Student: The site on this target poses a mixed chemical problem. Ile53, Ile60, Ile72, Pro73 and Phe91 offer greasy surface, but Glu50, Asp54, Glu55 and Asp64 place negative charge around it. A binder has to cover the first group and answer the second. The target is subunit F of a V-type ATP synthase from Candidatus Desantisbacteria, and the binder is a nanobody, numbered straight along its chain.
Target sequence: MNKVAVIGVESSVLVFKFLNVDVFPVKDARGCVEVLRKIIGKYSIIFIDELFIDEASSLISESDRDIAMTIIPLPLQGRSSGNAVKRIKDFIRKAMGISVS
Starting nanobody: EVQLVESGGGLVQPGGSLRLSCTASGMPIFIIRMGWYRQAPGNQRELAATINRRGSTSYADSVKGRFTISRDKNTVYLQMNSLKPEDTAVYYCHLKAFGRSYRLGDYWGQGTQVTVSS
What are we relying on when we compare designs?

Tutor: A structure prediction model supplies both the structures and the binding outcomes here; nothing is measured. In the starting model, the nanobody's Phe30, Ile32, Phe98 and Tyr102 cover greasy surface, while its Arg53 and Arg54 pair with the target's Glu50 and Glu55. This design is the first parent.

Student: Take phenylalanine 30 to proline in the first binding loop, together with phenylalanine 98 to isoleucine in the third. Is predicted binding to the target preserved, improved, or reduced?

Tutor: Reduced, by a plain margin in the prediction. In the parent, Phe30 lies against the target's Glu50, Ile53 and Pro73, and Phe98 covers Ile53, Ile60 and Pro73. The mutant's placement is uncertain, so its new contacts can't be read. Both substitutions remove an aromatic ring from greasy surface, which may be the cost, but the pair can't be split. The parent stays.

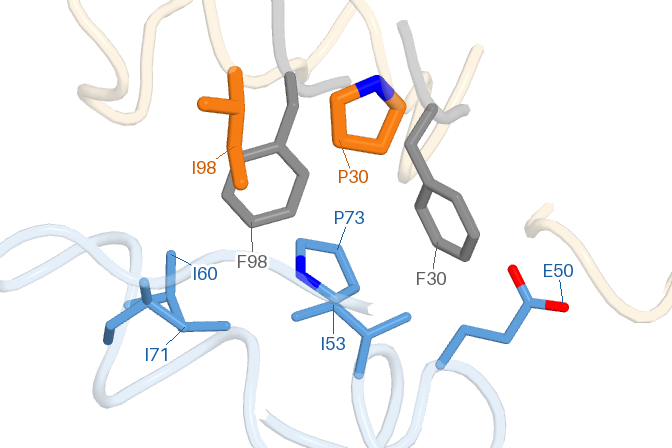
Close-up of phenylalanine 98 to isoleucine and phenylalanine 30 to proline, old side chains gray and new ones orange, with target residues including Glu50, Ile53, Ile60 and Pro73 in blue. The close-ups each come from a single predicted structure, whose polar contacts are dashed; the text goes by what most predictions agree on, which may be fewer bonds.

Student: Now phenylalanine 30 to valine, with arginine 53 to asparagine in the second loop. If the binder carried both, would its predicted binding get stronger?

Tutor: No, it is expected to stay about the same. Val30 keeps only the contact with the target's Pro73, losing Glu50 and Ile53. Arg53 gives up its salt bridge with Glu50, but Asn53 hydrogen-bonds to that residue's backbone instead. Leu104 also loses its packing on Ser61. Perhaps the new hydrogen bond offsets some of the loss. The parent is unchanged.

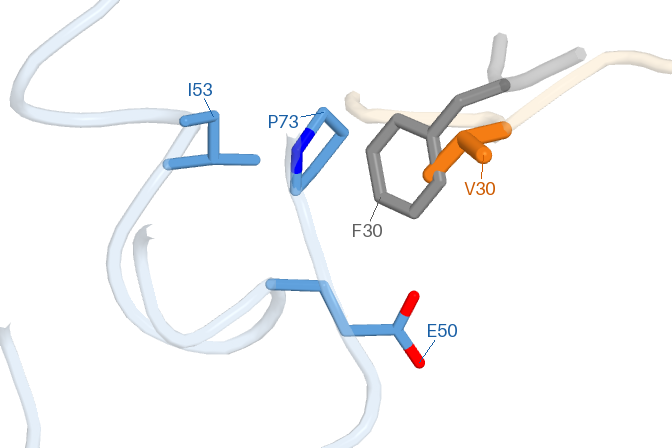
Close-up of phenylalanine 30 to valine, with target residues Glu50, Ile53 and Pro73.

Student: Good or bad for predicted binding: isoleucine 32 to valine in the first loop, with lysine 96 to leucine in the third?

Tutor: Good, a plain predicted gain. Val32 keeps Ile32's contacts with the target's Ile53 and Asp54. Lys96 loses its hydrogen bond to Ser61, and Leu96 merely comes near Ser57. Elsewhere, Arg103 gains a salt bridge with Asp64, while Leu104 stops packing on Ser61. The new pairing of opposite charges may help, though the two substitutions aren't separated. Both carry forward into a new parent.

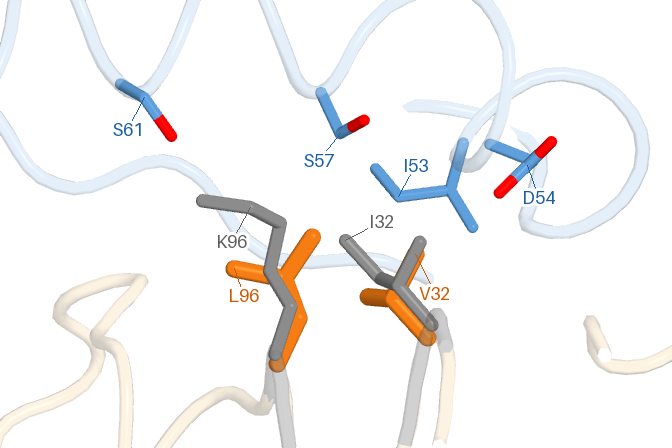
Close-up of isoleucine 32 to valine and lysine 96 to leucine, with target residues Ile53, Asp54, Ser57 and Ser61.

Student: On that parent, methionine goes in twice: phenylalanine 30 to methionine and phenylalanine 98 to methionine. Is predicted binding preserved, improved, or reduced?

Tutor: Reduced, and by a large predicted margin. Phe30 had been resting on the target's Glu50, Ile53 and Pro73, and Phe98 on Ile53, Ile60 and Pro73. The model settles on no dependable position for either methionine. Methionine is greasy but flexible and not aromatic, so greasiness alone may not be enough. The parent stays, and the blame can't be divided.

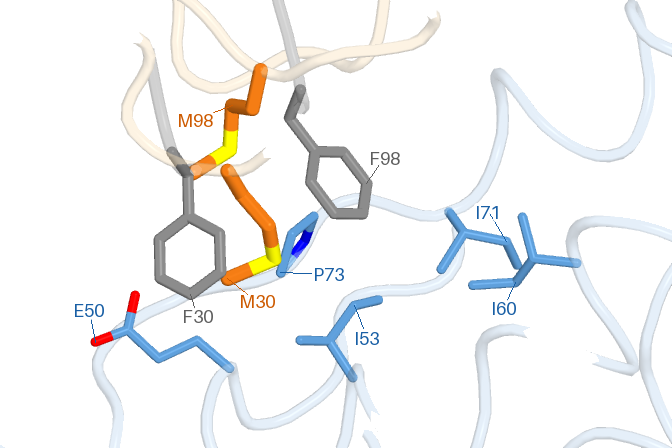
Close-up of phenylalanine 30 to methionine and phenylalanine 98 to methionine, with target residues including Glu50, Ile53, Ile60 and Pro73.

Student: Then keep rings at both places: phenylalanine 30 to histidine and phenylalanine 98 to tryptophan. Would predicted binding get stronger?

Tutor: No, it is predicted to weaken, by a plain margin. The same two phenylalanine contact patches are at stake, and the mutant's pose is too uncertain to show what replaces them. Histidine is more polar than phenylalanine and tryptophan is bulkier, so either could fit less well. The parent stays.

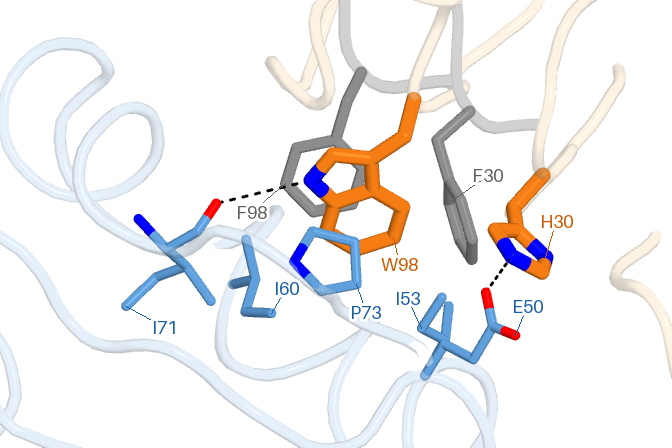
Close-up of phenylalanine 98 to tryptophan and phenylalanine 30 to histidine, with target residues including Glu50, Ile53, Ile60 and Pro73.

Student: Next, three together: isoleucine 29 to alanine in the first loop, threonine 57 to isoleucine by the second, and tyrosine 102 to tryptophan in the third. Good or bad for predicted binding?

Tutor: Good, a plain predicted gain. Positions 29 and 57 have no steady contact with the target before or after. Tyr102 packs on the target's Thr70, Ile72 and Phe91; Trp102 packs on Ile72 and Pro73. Tryptophan's larger aromatic surface may suit this greasy strand, but the contacts shift rather than clearly grow, and the trio isn't separated. All three substitutions join the parent.

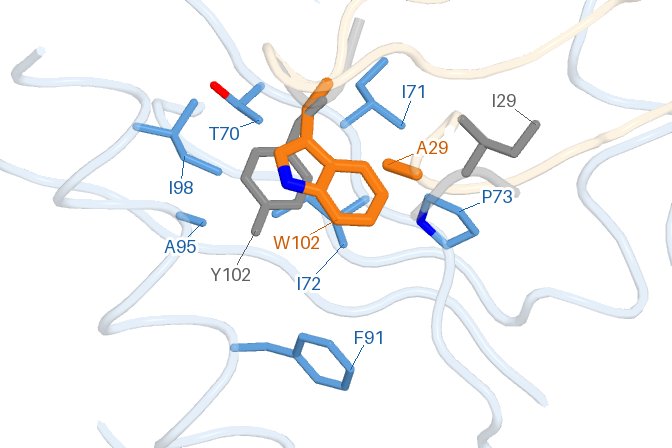
Close-up of tyrosine 102 to tryptophan and isoleucine 29 to alanine, with target residues including Thr70, Ile72, Pro73 and Phe91.

Student: A single substitution now: phenylalanine 30 to alanine. Is predicted binding preserved, improved, or reduced?

Tutor: Reduced, by a large predicted margin. With nothing else changed, the loss belongs to this position. Phe30 packs on the target's Glu50, Ile53 and Pro73, and the alanine mutant has no trustworthy pose. Alanine's small side chain probably leaves most of that surface uncovered. The parent keeps Phe30.

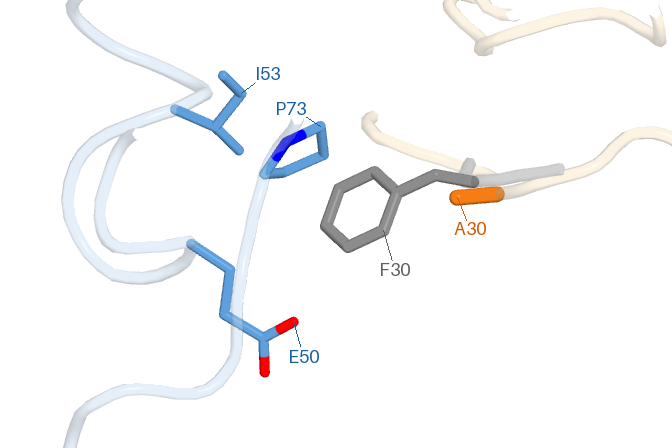
Close-up of phenylalanine 30 to alanine, the variant laid onto the earlier design's pose, with target residues Glu50, Ile53 and Pro73.

Student: What about valine 32 to proline with leucine 96 to isoleucine? Would predicted binding get stronger?

Tutor: No, it is expected to weaken greatly. Val32 packs on the target's Ile53 and Asp54, whereas Leu96 only grazes Ser57. Neither replacement can be placed with confidence. Proline's rigid ring may disturb the first loop, but the isoleucine came with it, so this is only a suspicion. The parent stays.

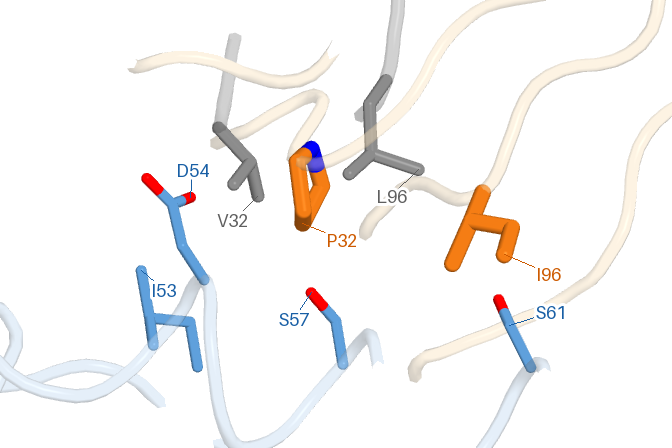
Close-up of valine 32 to proline and leucine 96 to isoleucine, with target residues Ile53, Asp54, Ser57 and Ser61.

Student: Good or bad for predicted binding: phenylalanine 30 to aspartate, alone?

Tutor: Bad, with a large predicted loss, and again position 30 is isolated. Phe30's packing on the target's Glu50, Ile53 and Pro73 is replaced by nothing the model can place reliably. Aspartate is small and negatively charged, a poor match for greasy surface and for nearby Glu50. The parent is unchanged.

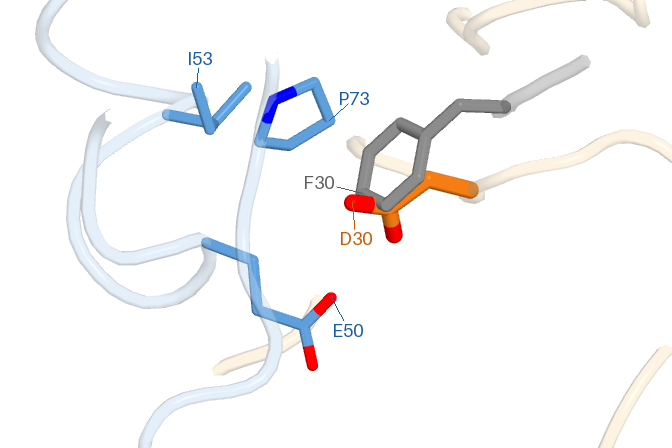
Close-up of phenylalanine 30 to aspartate, with target residues Glu50, Ile53 and Pro73.

Student: Try the opposite charge there: phenylalanine 30 to lysine, with arginine 33 to tyrosine in the first loop and arginine 103 to valine in the third. Is predicted binding preserved, improved, or reduced?

Tutor: Reduced, by a large predicted margin. In this parent, Arg33 forms a salt bridge with the target's Asp54, and Arg103 lies loosely by Asp64 and Arg65. Phe30 makes its usual contacts. The mutant's interface is unresolved. Two positive charges leave a site rich in acids, which may hurt, but three substitutions are tangled together. The parent stays.

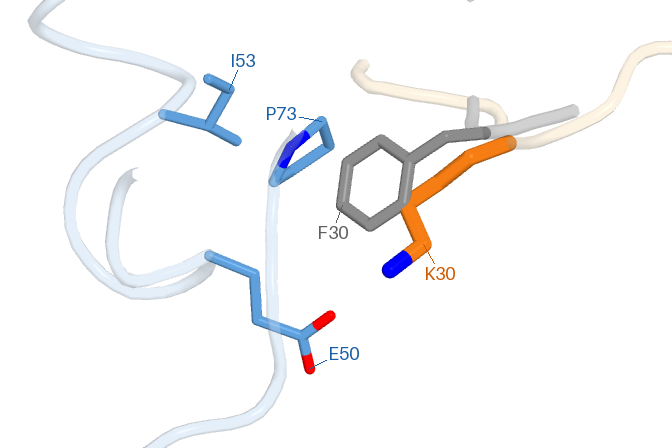
Close-up of phenylalanine 30 to lysine, the variant laid onto the earlier design's pose, with target residues Glu50, Ile53 and Pro73.

Student: If the binder carried arginine 53 to tryptophan and phenylalanine 98 to tyrosine, would its predicted binding get stronger?

Tutor: No, it is predicted to weaken greatly. Arg53 now makes only slight contact with the target's Glu50, while Phe98 packs on Ile53 and Pro73. The mutant gives no readable contacts. Tyrosine keeps the ring but adds a polar hydroxyl, which may sit badly on greasy surface; the bulky Trp53 could equally matter. The parent stays.

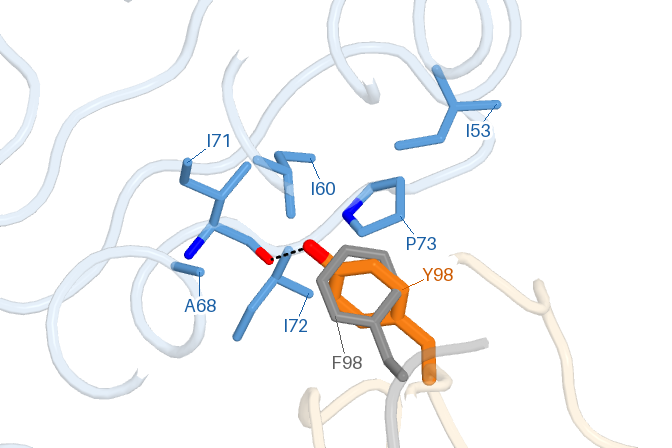
Close-up of phenylalanine 98 to tyrosine, with target residues including Ile53, Ile60, Ile72 and Pro73.

Student: Good or bad for predicted binding: arginine 33 to lysine with phenylalanine 98 to proline?

Tutor: Bad, a large predicted loss. Arg33 holds its salt bridge with the target's Asp54, and Phe98 covers Ile53 and Pro73; neither replacement has a firm placement. Lysine keeps the positive charge, while proline gives up the aromatic ring. That hints at position 98 without proving it. The parent stays.

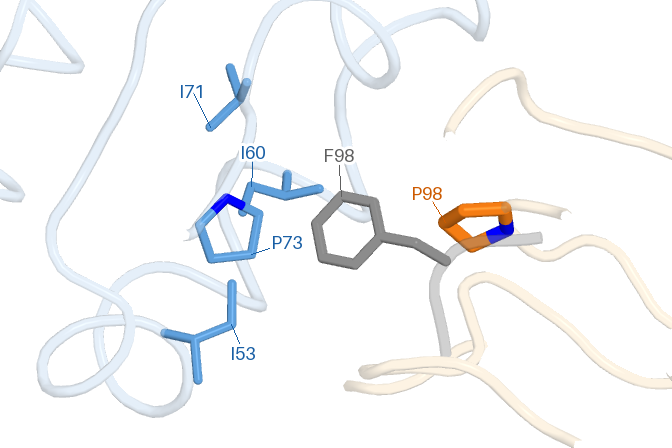
Close-up of phenylalanine 98 to proline, with target residues Ile53, Ile60, Ile71 and Pro73.

Student: Arginine 53 to serine, alone. Is predicted binding preserved, improved, or reduced?

Tutor: Improved, by a plain predicted margin, and the gain belongs to this substitution. Arg53 touches the target's Glu50 only lightly, and Ser53 brushes Glu50 and Ile53 just as lightly. So little is given up, but these contacts don't explain why binding should improve. Ser53 enters the parent.

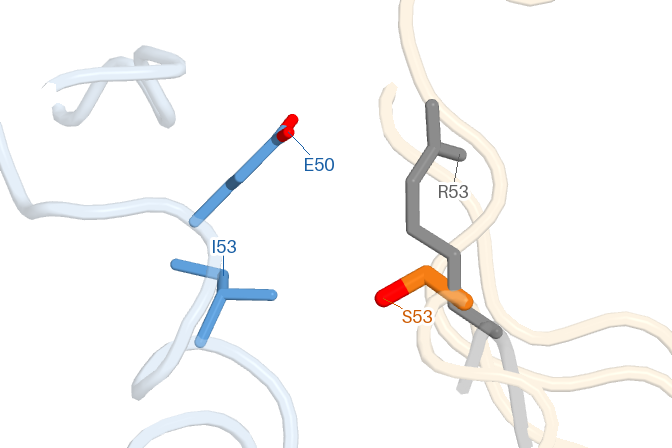
Close-up of arginine 53 to serine, with target residues Glu50 and Ile53.

Student: Two glycines in the third loop now change: glycine 99 to asparagine and glycine 105 to tyrosine. Would predicted binding get stronger?

Tutor: Yes, it is expected to get plainly stronger. Neither position has a steady contact with the target, before or after, so the interface doesn't explain the gain. Glycine is the most flexible residue, and replacing it may steady the loop. That is an inference about the pair, not either one. Both carry forward.

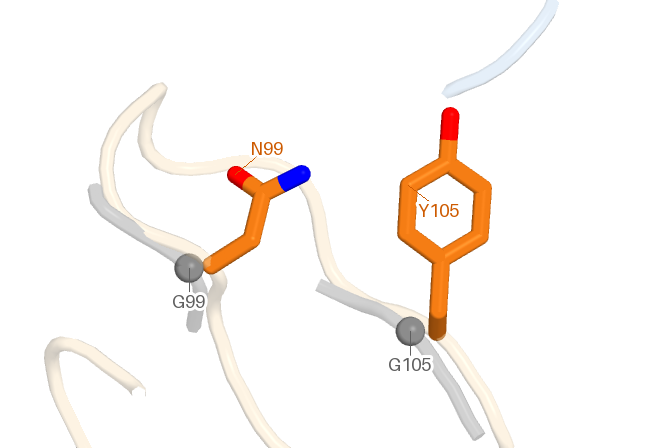
Close-up of glycine 105 to tyrosine and glycine 99 to asparagine, with no target residue close enough to be drawn.

Student: Good or bad for predicted binding: phenylalanine 30 to tryptophan, valine 32 to phenylalanine and phenylalanine 98 to tyrosine, all aromatic?

Tutor: Bad, a large predicted loss. The parent's Phe30 packs on the target's Glu50, Ile53 and Pro73, Val32 on Ile53 and Asp54, and Phe98 on Ile53, Ile60 and Pro73. No reliable pose shows what the new rings do. The added bulk at 30 and 32 may crowd the site, but the three can't be separated. The parent stays.

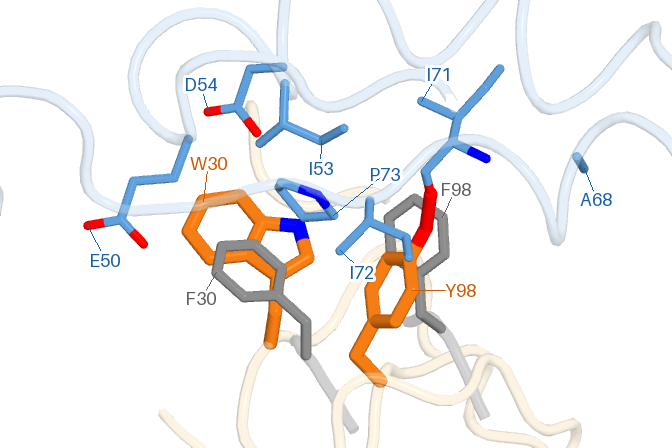
Close-up of phenylalanine 98 to tyrosine and phenylalanine 30 to tryptophan, with target residues including Glu50, Ile53, Asp54 and Pro73.

Student: Leucine 96 to glutamine with phenylalanine 98 to isoleucine: is predicted binding preserved, improved, or reduced?

Tutor: Reduced, by a large predicted margin, although this mutant's contacts can be read. Gln96 gains a hydrogen bond to the target's Ser61, where Leu96 had only brushed Ser57 and Ser61. Ile98 still packs on Ile53 and Pro73, exchanging Ile60 for Ile71. But Val32 leaves Ile53 and Asp54 for Ser57. Trp102 gains a backbone hydrogen bond with Ile71, and Arg103 packs on Ala68. Losing the ring at 98 may matter, yet the contacts don't account for so large a drop. The parent stays.

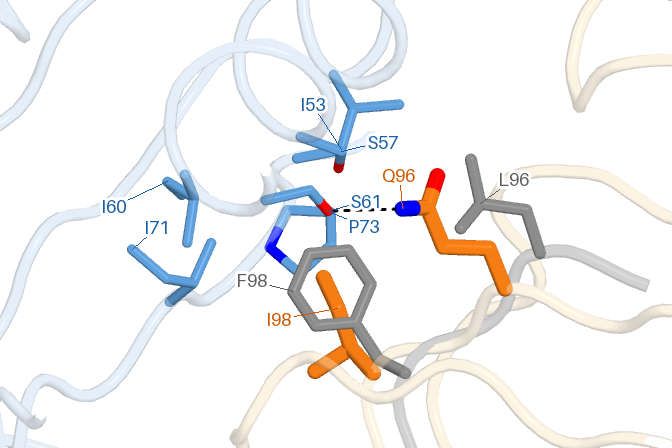
Close-up of phenylalanine 98 to isoleucine and leucine 96 to glutamine, with target residues including Ile53, Ser57, Ser61 and Pro73.

Student: And asparagine 52 to tryptophan in the second loop, with phenylalanine 98 to leucine? Would predicted binding get stronger?

Tutor: No, it is predicted to weaken greatly. Asn52 hydrogen-bonds to the target's Asp54 and packs against it, while Phe98 covers Ile53, Ile60 and Pro73. The mutant's arrangement is unclear. Tryptophan puts a large, mostly greasy ring where a small polar group met an acid, a plausible cost, but leucine 98 arrived with it. The parent stays.

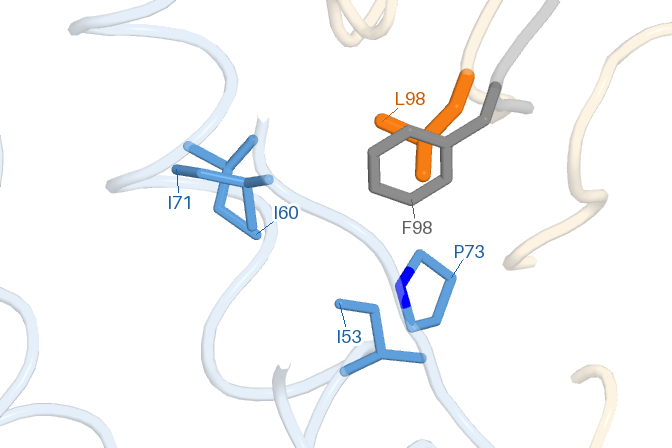
Close-up of phenylalanine 98 to leucine, the variant laid onto the earlier design's pose, with target residues Ile53, Ile60, Ile71 and Pro73.

Student: Which design stands as the overall best?

Tutor: The parent carrying Ala29, Val32, Ser53, Ile57, Leu96, Asn99, Trp102 and Tyr105. It is predicted to bind far better than the start, with a confidently modelled interface.
Final nanobody: EVQLVESGGGLVQPGGSLRLSCTASGMPAFIVRMGWYRQAPGNQRELAATINSRGSISYADSVKGRFTISRDKNTVYLQMNSLKPEDTAVYYCHLLAFNRSWRLYDYWGQGTQVTVSS

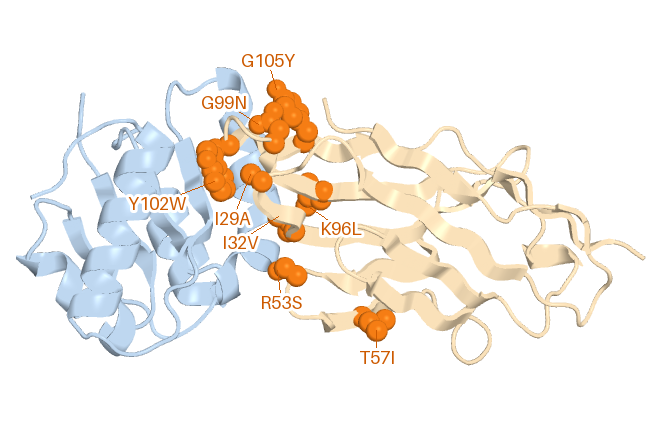
The whole final complex, target pale blue and binder pale orange, with the side chains that differ from the start as orange spheres.

Student: So what does this target want from a binder?

Tutor: The predictions favor phenylalanine at 30, against the target's Glu50, Ile53 and Pro73. Alanine and aspartate each fail there alone in the model; valine holds level only alongside asparagine 53 in the starting design. They also favor phenylalanine at 98, over Ile53, Ile60 and Pro73. Every replacement there is predicted to weaken binding, though always in company.

Position 32 seems to want a modest greasy side chain such as valine, and 102 a broad aromatic one, with tryptophan part of a favorable trio. For the acids, keep Arg33 facing Asp54, Arg54 facing Glu55, Arg103 facing Asp64, and the polar Asn52 beside Asp54. Changes at 33, 52 and 103 appear only in weakened combinations, and Arg54 is never varied. Leu104 is also untested; it packs on Ser57 and Ile60, and its backbone hydrogen-bonds to Asp64.

At 53, small and polar is favored: serine improves on arginine by itself. Be wary of proline in the binding loops, of negative charge at 30, and of trading the ring at 98 for a new hydrogen bond nearby. Finally, don't ignore positions away from the target: the paired glycine replacements at 99 and 105 are predicted to help without touching it.